User: The target is a Fis family transcriptional regulator from Actinomycetes.

Target sequence: MAYSLGMSDLSESDARLLDFEERAPRSAGAKEELIRAELGMSPVRYYQRLNLLIDVPAAMASHPVLLARLRRIRDRRAIEREAARGDGDTGHTES

Starting minibinder: PSERARRAIEAIKAARRMIRRAVRAVVENLGPEAAREARRRQKQFEGSADLMQYTLENDDEDDQ

Predicted complex (target, then binder):
């Protein structure tokens, strides 16, 4: 492919981030060190980027098991937040 | 959770409270377009915070 628009549509950095998340150690401290060393990112930026990728079709296409798990984590936490607030009728209508 | 993880979780909780207050102020004092933008940004922050907090809590194995 002459461009990065192929089947994945992911940037190289986004693809590396998803590959890393699949193999990351469970230790939070070790994971943070590797995020900095291997991806050149702060942990805050790492999770911001990871969250944005949850809804990207190319990420689901290339990493379906991982993305399904990440979506379940997000959905569970959203339900817990809505139950705790008691005003969870704000629709999710944006594209 | 480890002491570092607990502090990180506390910082996330504090940030959630500050953002909730800011969004409420926008909703109550500004127009509907500003309110939608504020809620969009809040949702984006909440999503990333959920993943970070899950990692901190799930990895920590401190019998909380």
């Amino acid at each position: 492919m002459a461009y990065s628009l192929g089947m994945s549509d992911l940037s190289e950095s986004d693809a590396r981030l998803l590959d890393f998340e699949e193999r990351a150690p469970r230790s939070a401290g070790a994971k943070e060190e590797l995020i900095r060393a291997e991806l050149g990112m702060s942990p805050v930026r790492y999770y911001q980027r990871l969250n944005l990728l949850i809804d990207v079709p190319a990420a689901m296409a290339s990493h379906p098991v991982l993305l399904a798990r990440l979506r379940r984590i997000r959905d569970r936490r959203a339900i817990e937040r809505e139950a705790a607030r008691g005003d969870g009728d704000t629709g999710h209508t944006e594209s | 959770p480890s002491e570092r993880a607990r502090r990180a979780i506390e910082a996330i909780k504090a940030a959630r409270r500050m953002i909730r207050r800011a969004v409420r102020a926008v909703v109550e004092n500004l127009g509907p377009e500003a309110a939608r933008e504020a809620r969009r940004r809040q949702k984006q922050f909440e999503g990333s915070a959920d993943l970070m907090q899950y990692t901190l809590e799930n990895d920590d194995e401190d019998d909380q």

Every structure and outcome here is a computed prediction, not a measurement.

What is the expected outcome of R40Y relative to the starting design?

Advisor: Likely comparable. Neither arginine nor tyrosine at this position in the binder's second helix keeps steady contact with the target. The starting design remains the incumbent, the best so far.

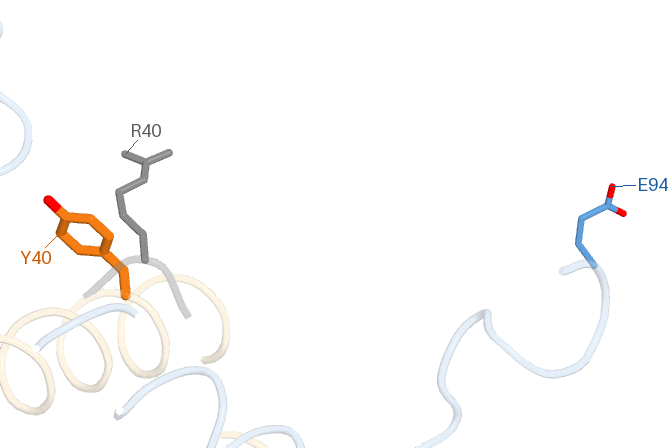
R40Y near target Glu94, with the old side chain gray, the new one orange and the target's residues blue. Each close-up shows one of several predicted models, with close polar atoms joined by dashes; the text follows the consensus of the predictions, so the two can differ.

User: Is S48A harmful or helpful to the complex?

Advisor: Neither; it is predicted to be roughly neutral. Alanine rests against the target's Tyr47 and Gln48 just as serine does, so the hydroxyl seems dispensable. Binder Leu51 loses touch with target Ile73, and the edit is not kept.

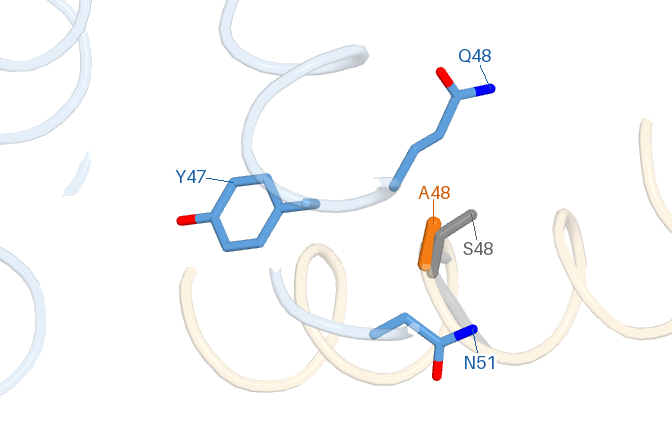
S48A with target Tyr47, Gln48 and Asn51.

User: Does the M52W mutant bind more tightly or more loosely than the incumbent?

Advisor: More tightly, by prediction, and it becomes the incumbent. Methionine, in the second helix, lies against the target's Val44 and Tyr47; tryptophan keeps both and reaches Pro43. Its rigid ring may suit this nonpolar patch better than a flexible chain, though the added reach need not be the cause.

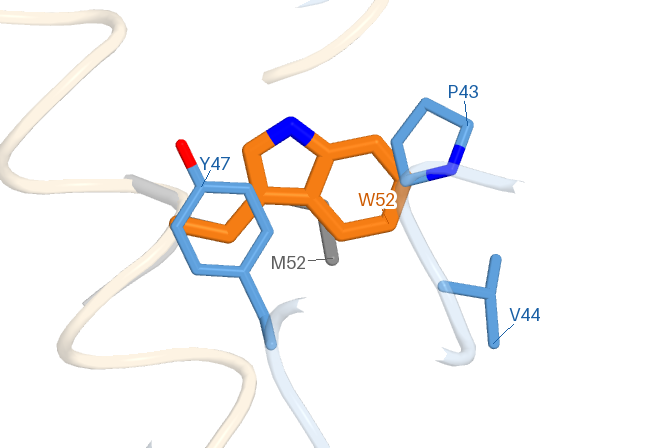
M52W with target Pro43, Val44 and Tyr47.

User: Do E46D, T55I and E57D together improve, impair or maintain binding?

Advisor: They likely impair it severely and are dropped. In the incumbent's second helix, Glu46 forms a salt bridge with target Arg81, Thr55 hydrogen-bonds to target Tyr47, and Glu57 grazes target Arg77. The mutant cannot be placed reliably on the target. Shortened acids or the missing hydroxyl could be responsible, but no edit can be singled out.

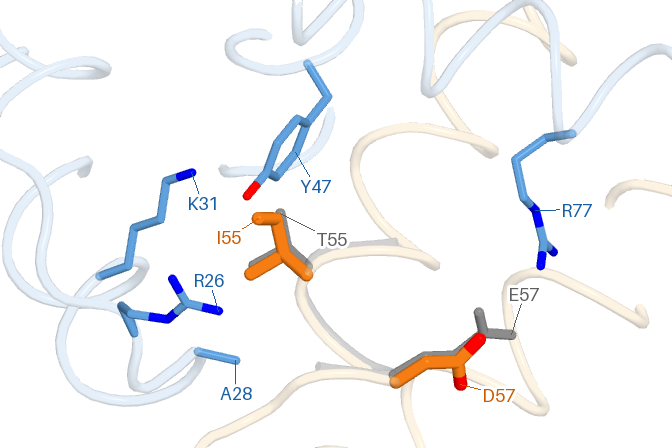
T55I and E57D with target Arg26, Ala28, Lys31, Tyr47 and Arg77.

User: Would Y54E be considered an affinity-maturing edit?

Advisor: Yes, it raises predicted affinity and is carried forward. The binder's Tyr54 leans on target Ile73. Glutamate preserves that contact and adds salt bridges to target Arg76 and Arg77, so it probably pays to match this positive surface with a negative charge. Binder Asp60 also settles against target Arg26.

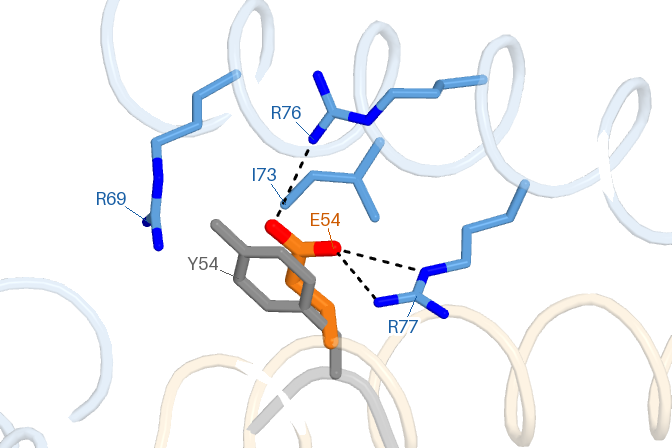
Y54E with target Arg69, Ile73, Arg76 and Arg77.

User: What outcome is expected for G47D against the incumbent?

Advisor: Binding is likely much weaker, so glycine stays. The binder's Gly47 only brushes target Asn51. Aspartate meets target Arg74 and pairs with Arg81, but the backbone hydrogen bond between binder Gln44 and target Asn51 disappears. The helix may sit too close here to accept this side chain, even with a favorable charge.

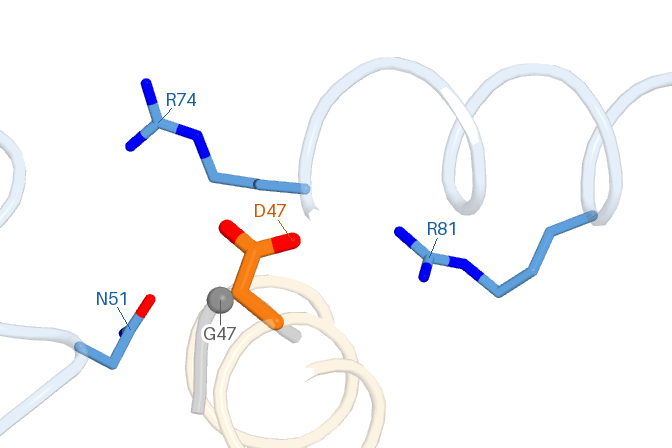
G47D with target Asn51, Arg74 and Arg81.

User: Does Q53N harm or help the complex?

Advisor: It is predicted to harm it and is set aside. Both amides make only glancing contact with target Arg77, while binder Asp60 slips off target Arg26. The local contacts explain little; asparagine's lower tendency to form helices may contribute.

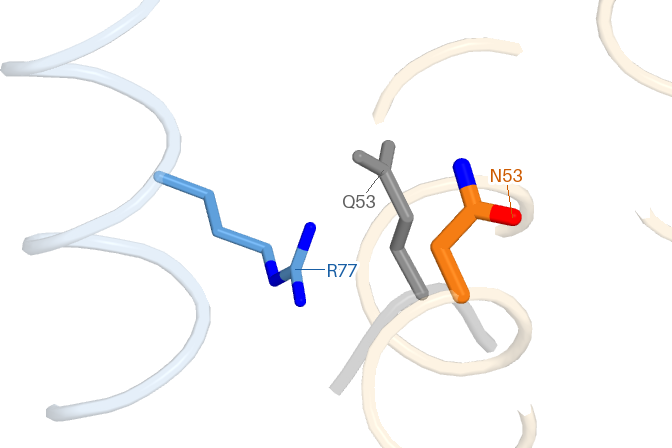
Q53N with target Arg77.

User: Is binding tighter or looser with D63H?

Advisor: Neither; the mutant is expected to bind about as well. This position in the binder's tail has no lasting target contact as aspartate or histidine, and the incumbent stands.

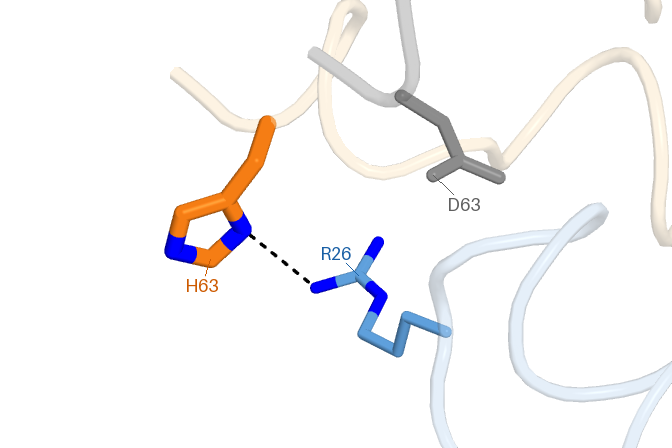
D63H with target Arg26, the old binder laid onto the new pose.

User: Estimate the combined effect of E46F, D50E and D60H.

Advisor: They likely impair binding greatly, and none is kept. In the incumbent, Glu46 and Asp50 both pair with target Arg81, Asp50 also lies along target Arg77, and Asp60 touches target Arg26. No dependable complex emerges for the mutant. Removing acids that face arginines is a plausible cause, but this mutant alone cannot apportion blame.

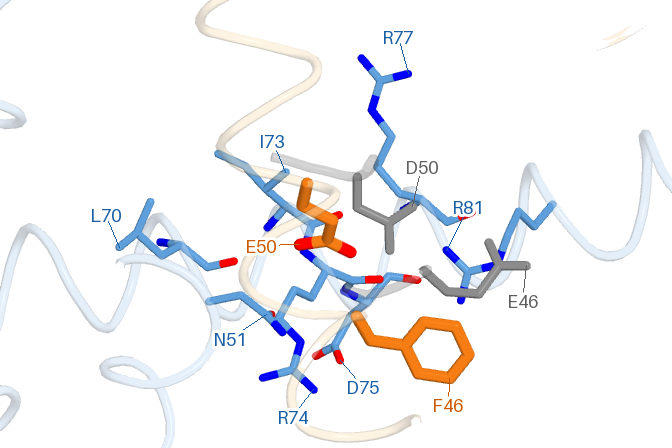
D50E and E46F laid onto the incumbent's pose, with target residues including Arg74, Arg77 and Arg81.

User: Does D60E mature affinity?

Advisor: No, predicted affinity stays flat. Aspartate in the binder's tail rests on target Arg26, whereas the longer glutamate just skims Arg26 and Ser27. The acid's length seems to matter little, and the incumbent is unchanged.

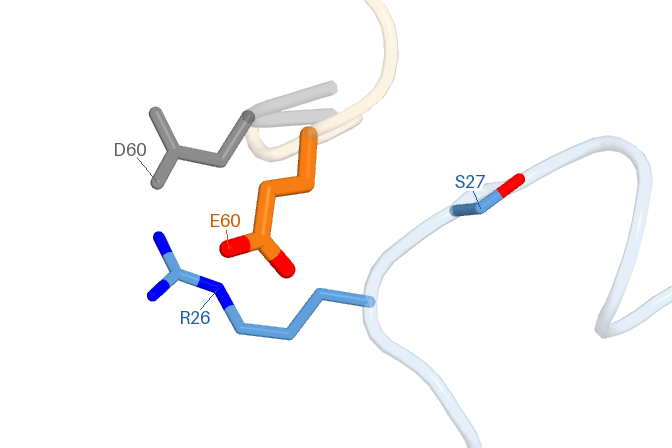
D60E with target Arg26 and Ser27.

User: How are W52Y, E54Y and T55N together expected to compare with the incumbent?

Advisor: Binding is likely impaired, so they are dropped. The binder's Tyr52 keeps target Pro43 and Tyr47 and hydrogen-bonds to Glu32, but gives up Val44. Its Tyr54 retains target Ile73 without the bridges to Arg76 and Arg77. Its Asn55 still bonds to target Tyr47, but lacks threonine's contact with Ala28 and bond to Lys31. Undoing the helpful Y54E probably contributes, though the edits are not separated here.

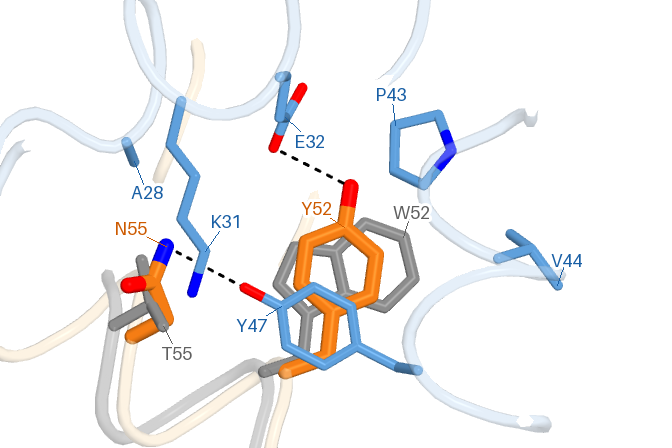
W52Y and T55N with target Ala28, Lys31, Glu32, Pro43, Val44 and Tyr47.

User: Is W52L harmful or helpful?

Advisor: Roughly neutral in the prediction, so tryptophan stays. Leucine holds target Tyr47 but lets go of Pro43 and Val44. Elsewhere, binder Gln53 comes to rest on target Arg77, and binder Leu51 leaves target Ile73. Covering the whole patch appears unnecessary, and the contacts do not explain why tryptophan beats methionine yet ties with leucine.

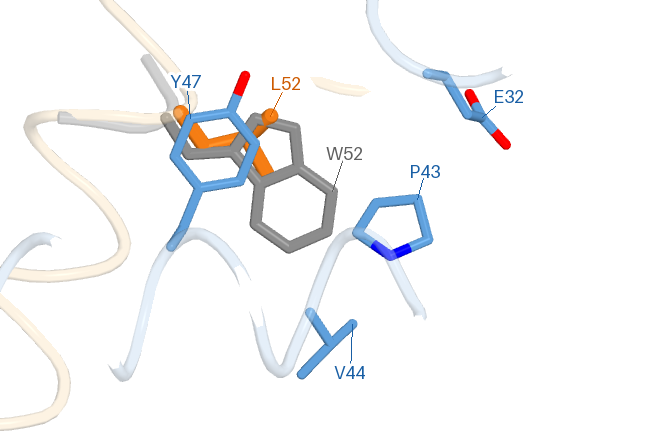
W52L with target Glu32, Pro43, Val44 and Tyr47.

User: Does the R16P mutant bind more tightly or more loosely?

Advisor: Far more loosely, according to the prediction, and it is discarded. Arg16, in the binder's first helix, sits near the like charge of target Arg81. Proline removes that charge, yet the mutant finds no convincing placement. Proline cannot donate a backbone hydrogen bond, so it may well disrupt the helix.

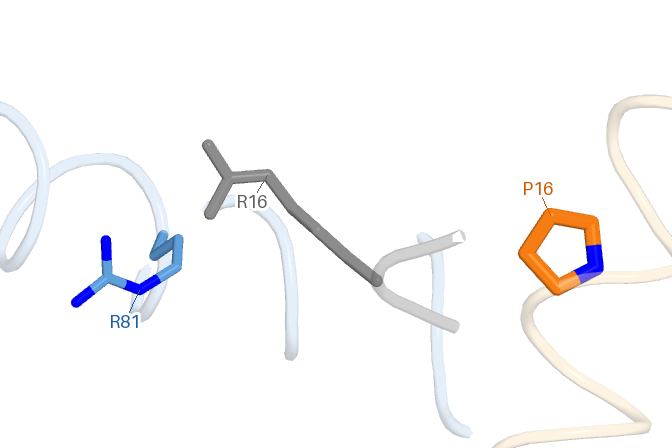
R16P laid onto the incumbent's pose, with target Arg81.

User: Does E46F alone improve, impair or maintain binding?

Advisor: It likely impairs binding heavily and is not kept. The binder's Glu46 lies against target Arg81 in a salt bridge; with phenylalanine, the binding geometry becomes uncertain. Losing the charge, adding a bulky ring, or both may be responsible. This edit could by itself account for the earlier result with D50E and D60H, whose own effects remain unknown.

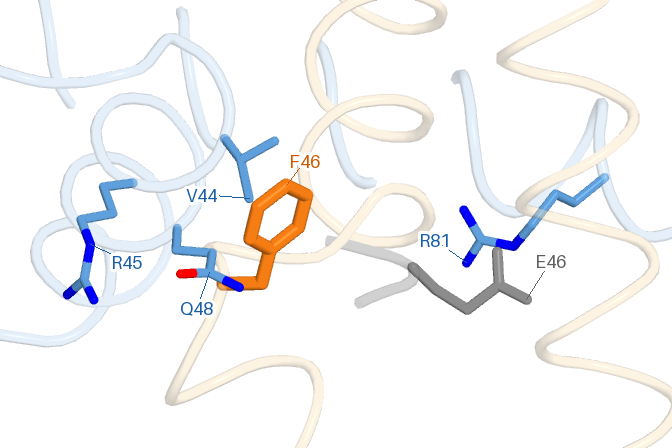
E46F laid onto the incumbent's pose, with target Val44, Arg45, Gln48 and Arg81.

User: Would A8L, S48A and D60P together count as affinity-maturing?

Advisor: Yes, predicted affinity rises, and this mutant becomes the incumbent. Leu8, in the binder's first helix, grazes target Glu32, where alanine has no steady contact. Binder Ala48 keeps serine's contacts with target Tyr47 and Gln48. Binder Pro60 sits against target Ser27 as well as Arg26, perhaps steadying the tail. Binder Arg4 also gains a salt bridge to target Glu32, and binder Asn58 a backbone hydrogen bond to target Arg26. Since S48A alone is neutral, the other edits or the combination probably supply the gain.

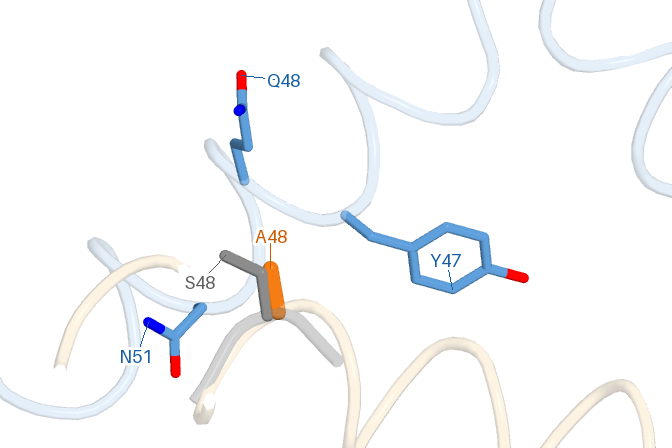
S48A with target Tyr47, Gln48 and Asn51.

User: What is the expected outcome of A48V?

Advisor: Likely comparable to the incumbent, which stays. Valine adds target Asn51 to alanine's contacts with Tyr47 and Gln48, while binder Leu51 parts from target Ile73. The site seems to accept several small side chains about equally.

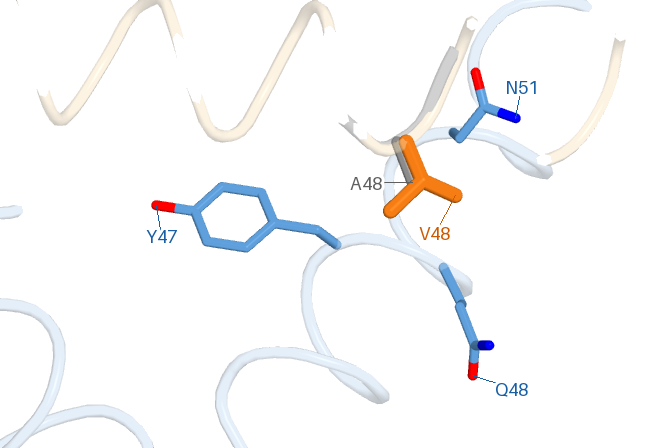
A48V with target Tyr47, Gln48 and Asn51.

User: Is N58V helpful or harmful to the complex?

Advisor: Harmful, by prediction, so asparagine remains. Asn58, at the end of the binder's second helix, makes a backbone hydrogen bond with target Arg26; valine has no stable target contact. Binder Thr55 also loses its hold on target Ala28 and Lys31. Valine's branching may distort the helix end and shift its neighbors.

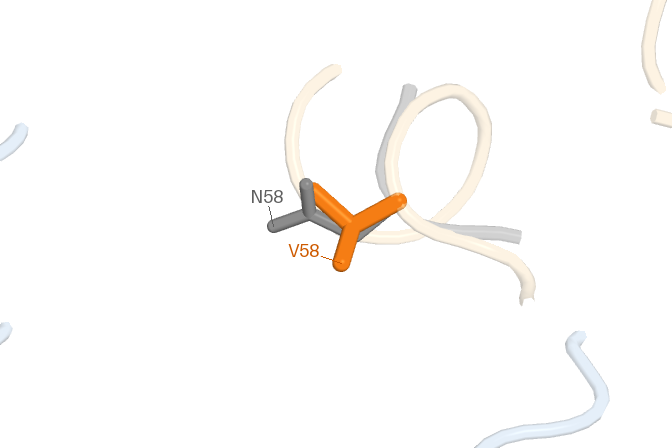
N58V, with no target residue close enough to be drawn.

User: Does R16Y make binding tighter or looser?

Advisor: Looser, as modelled, and the incumbent stands. Tyrosine removes the like charge near target Arg81 but hardly contacts that residue, and binder Asn58 loses its bond to target Arg26. The local contacts do not explain the decline. Arginine may support the binder's own fold.

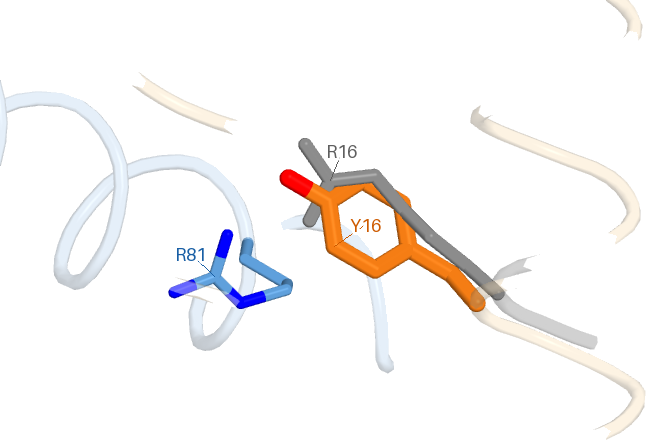
R16Y with target Arg81.

User: Which design is best overall, and what does this target want from a binder?

Advisor: The best carries A8L, S48A, M52W, Y54E and D60P. It is predicted to bind far better than the start, with a confidently modelled interface.

Final sequence: PSERARRLIEAIKAARRMIRRAVRAVVENLGPEAAREARRRQKQFEGAADLWQETLENDPEDDQ

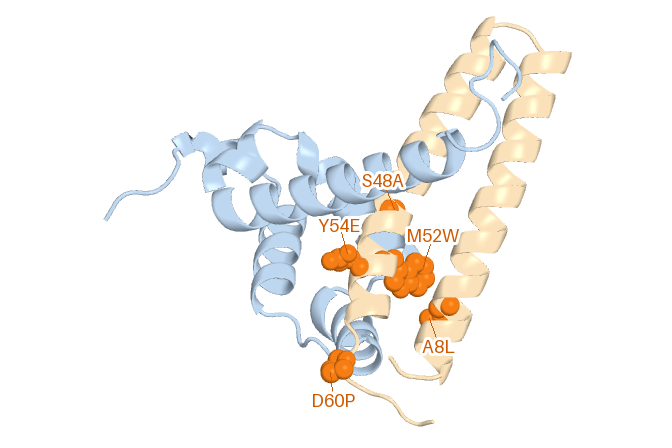
The final complex, with the target pale blue, the binder pale orange and the side chains that differ from the start as orange spheres.

The predictions favor a second helix that offers acids to the target's arginines and hydrophobic side chains to its nonpolar surface. Binder Glu46 and Asp50 pair with target Arg81, binder Glu54 with target Arg76 and Arg77, and binder Glu57 with target Arg77. Single edits support glutamate at 46 and 54.

Binder Leu51, never itself edited, nestles among target Tyr47, Leu50, Asn51, Ile54 and Ile73. Beside it, binder position 52 suits tryptophan or leucine against target Tyr47, position 48 takes a small residue, and position 47 favors glycine over aspartate.

Toward the tail, binder Thr55, Asn58 and Asp59 supply hydrogen bonds around target Arg26, Ala28, Lys31 and Tyr47, with binder Pro60 resting alongside. The first helix contributes Arg4, paired with target Glu32.

The predictions argue against phenylalanine at binder position 46, asparagine at 53, valine at 58, and proline or tyrosine at 16. They also caution against judging by charge alone: the new salt bridge at 47 and the removal of a like charge at 16 both come with weaker predicted binding.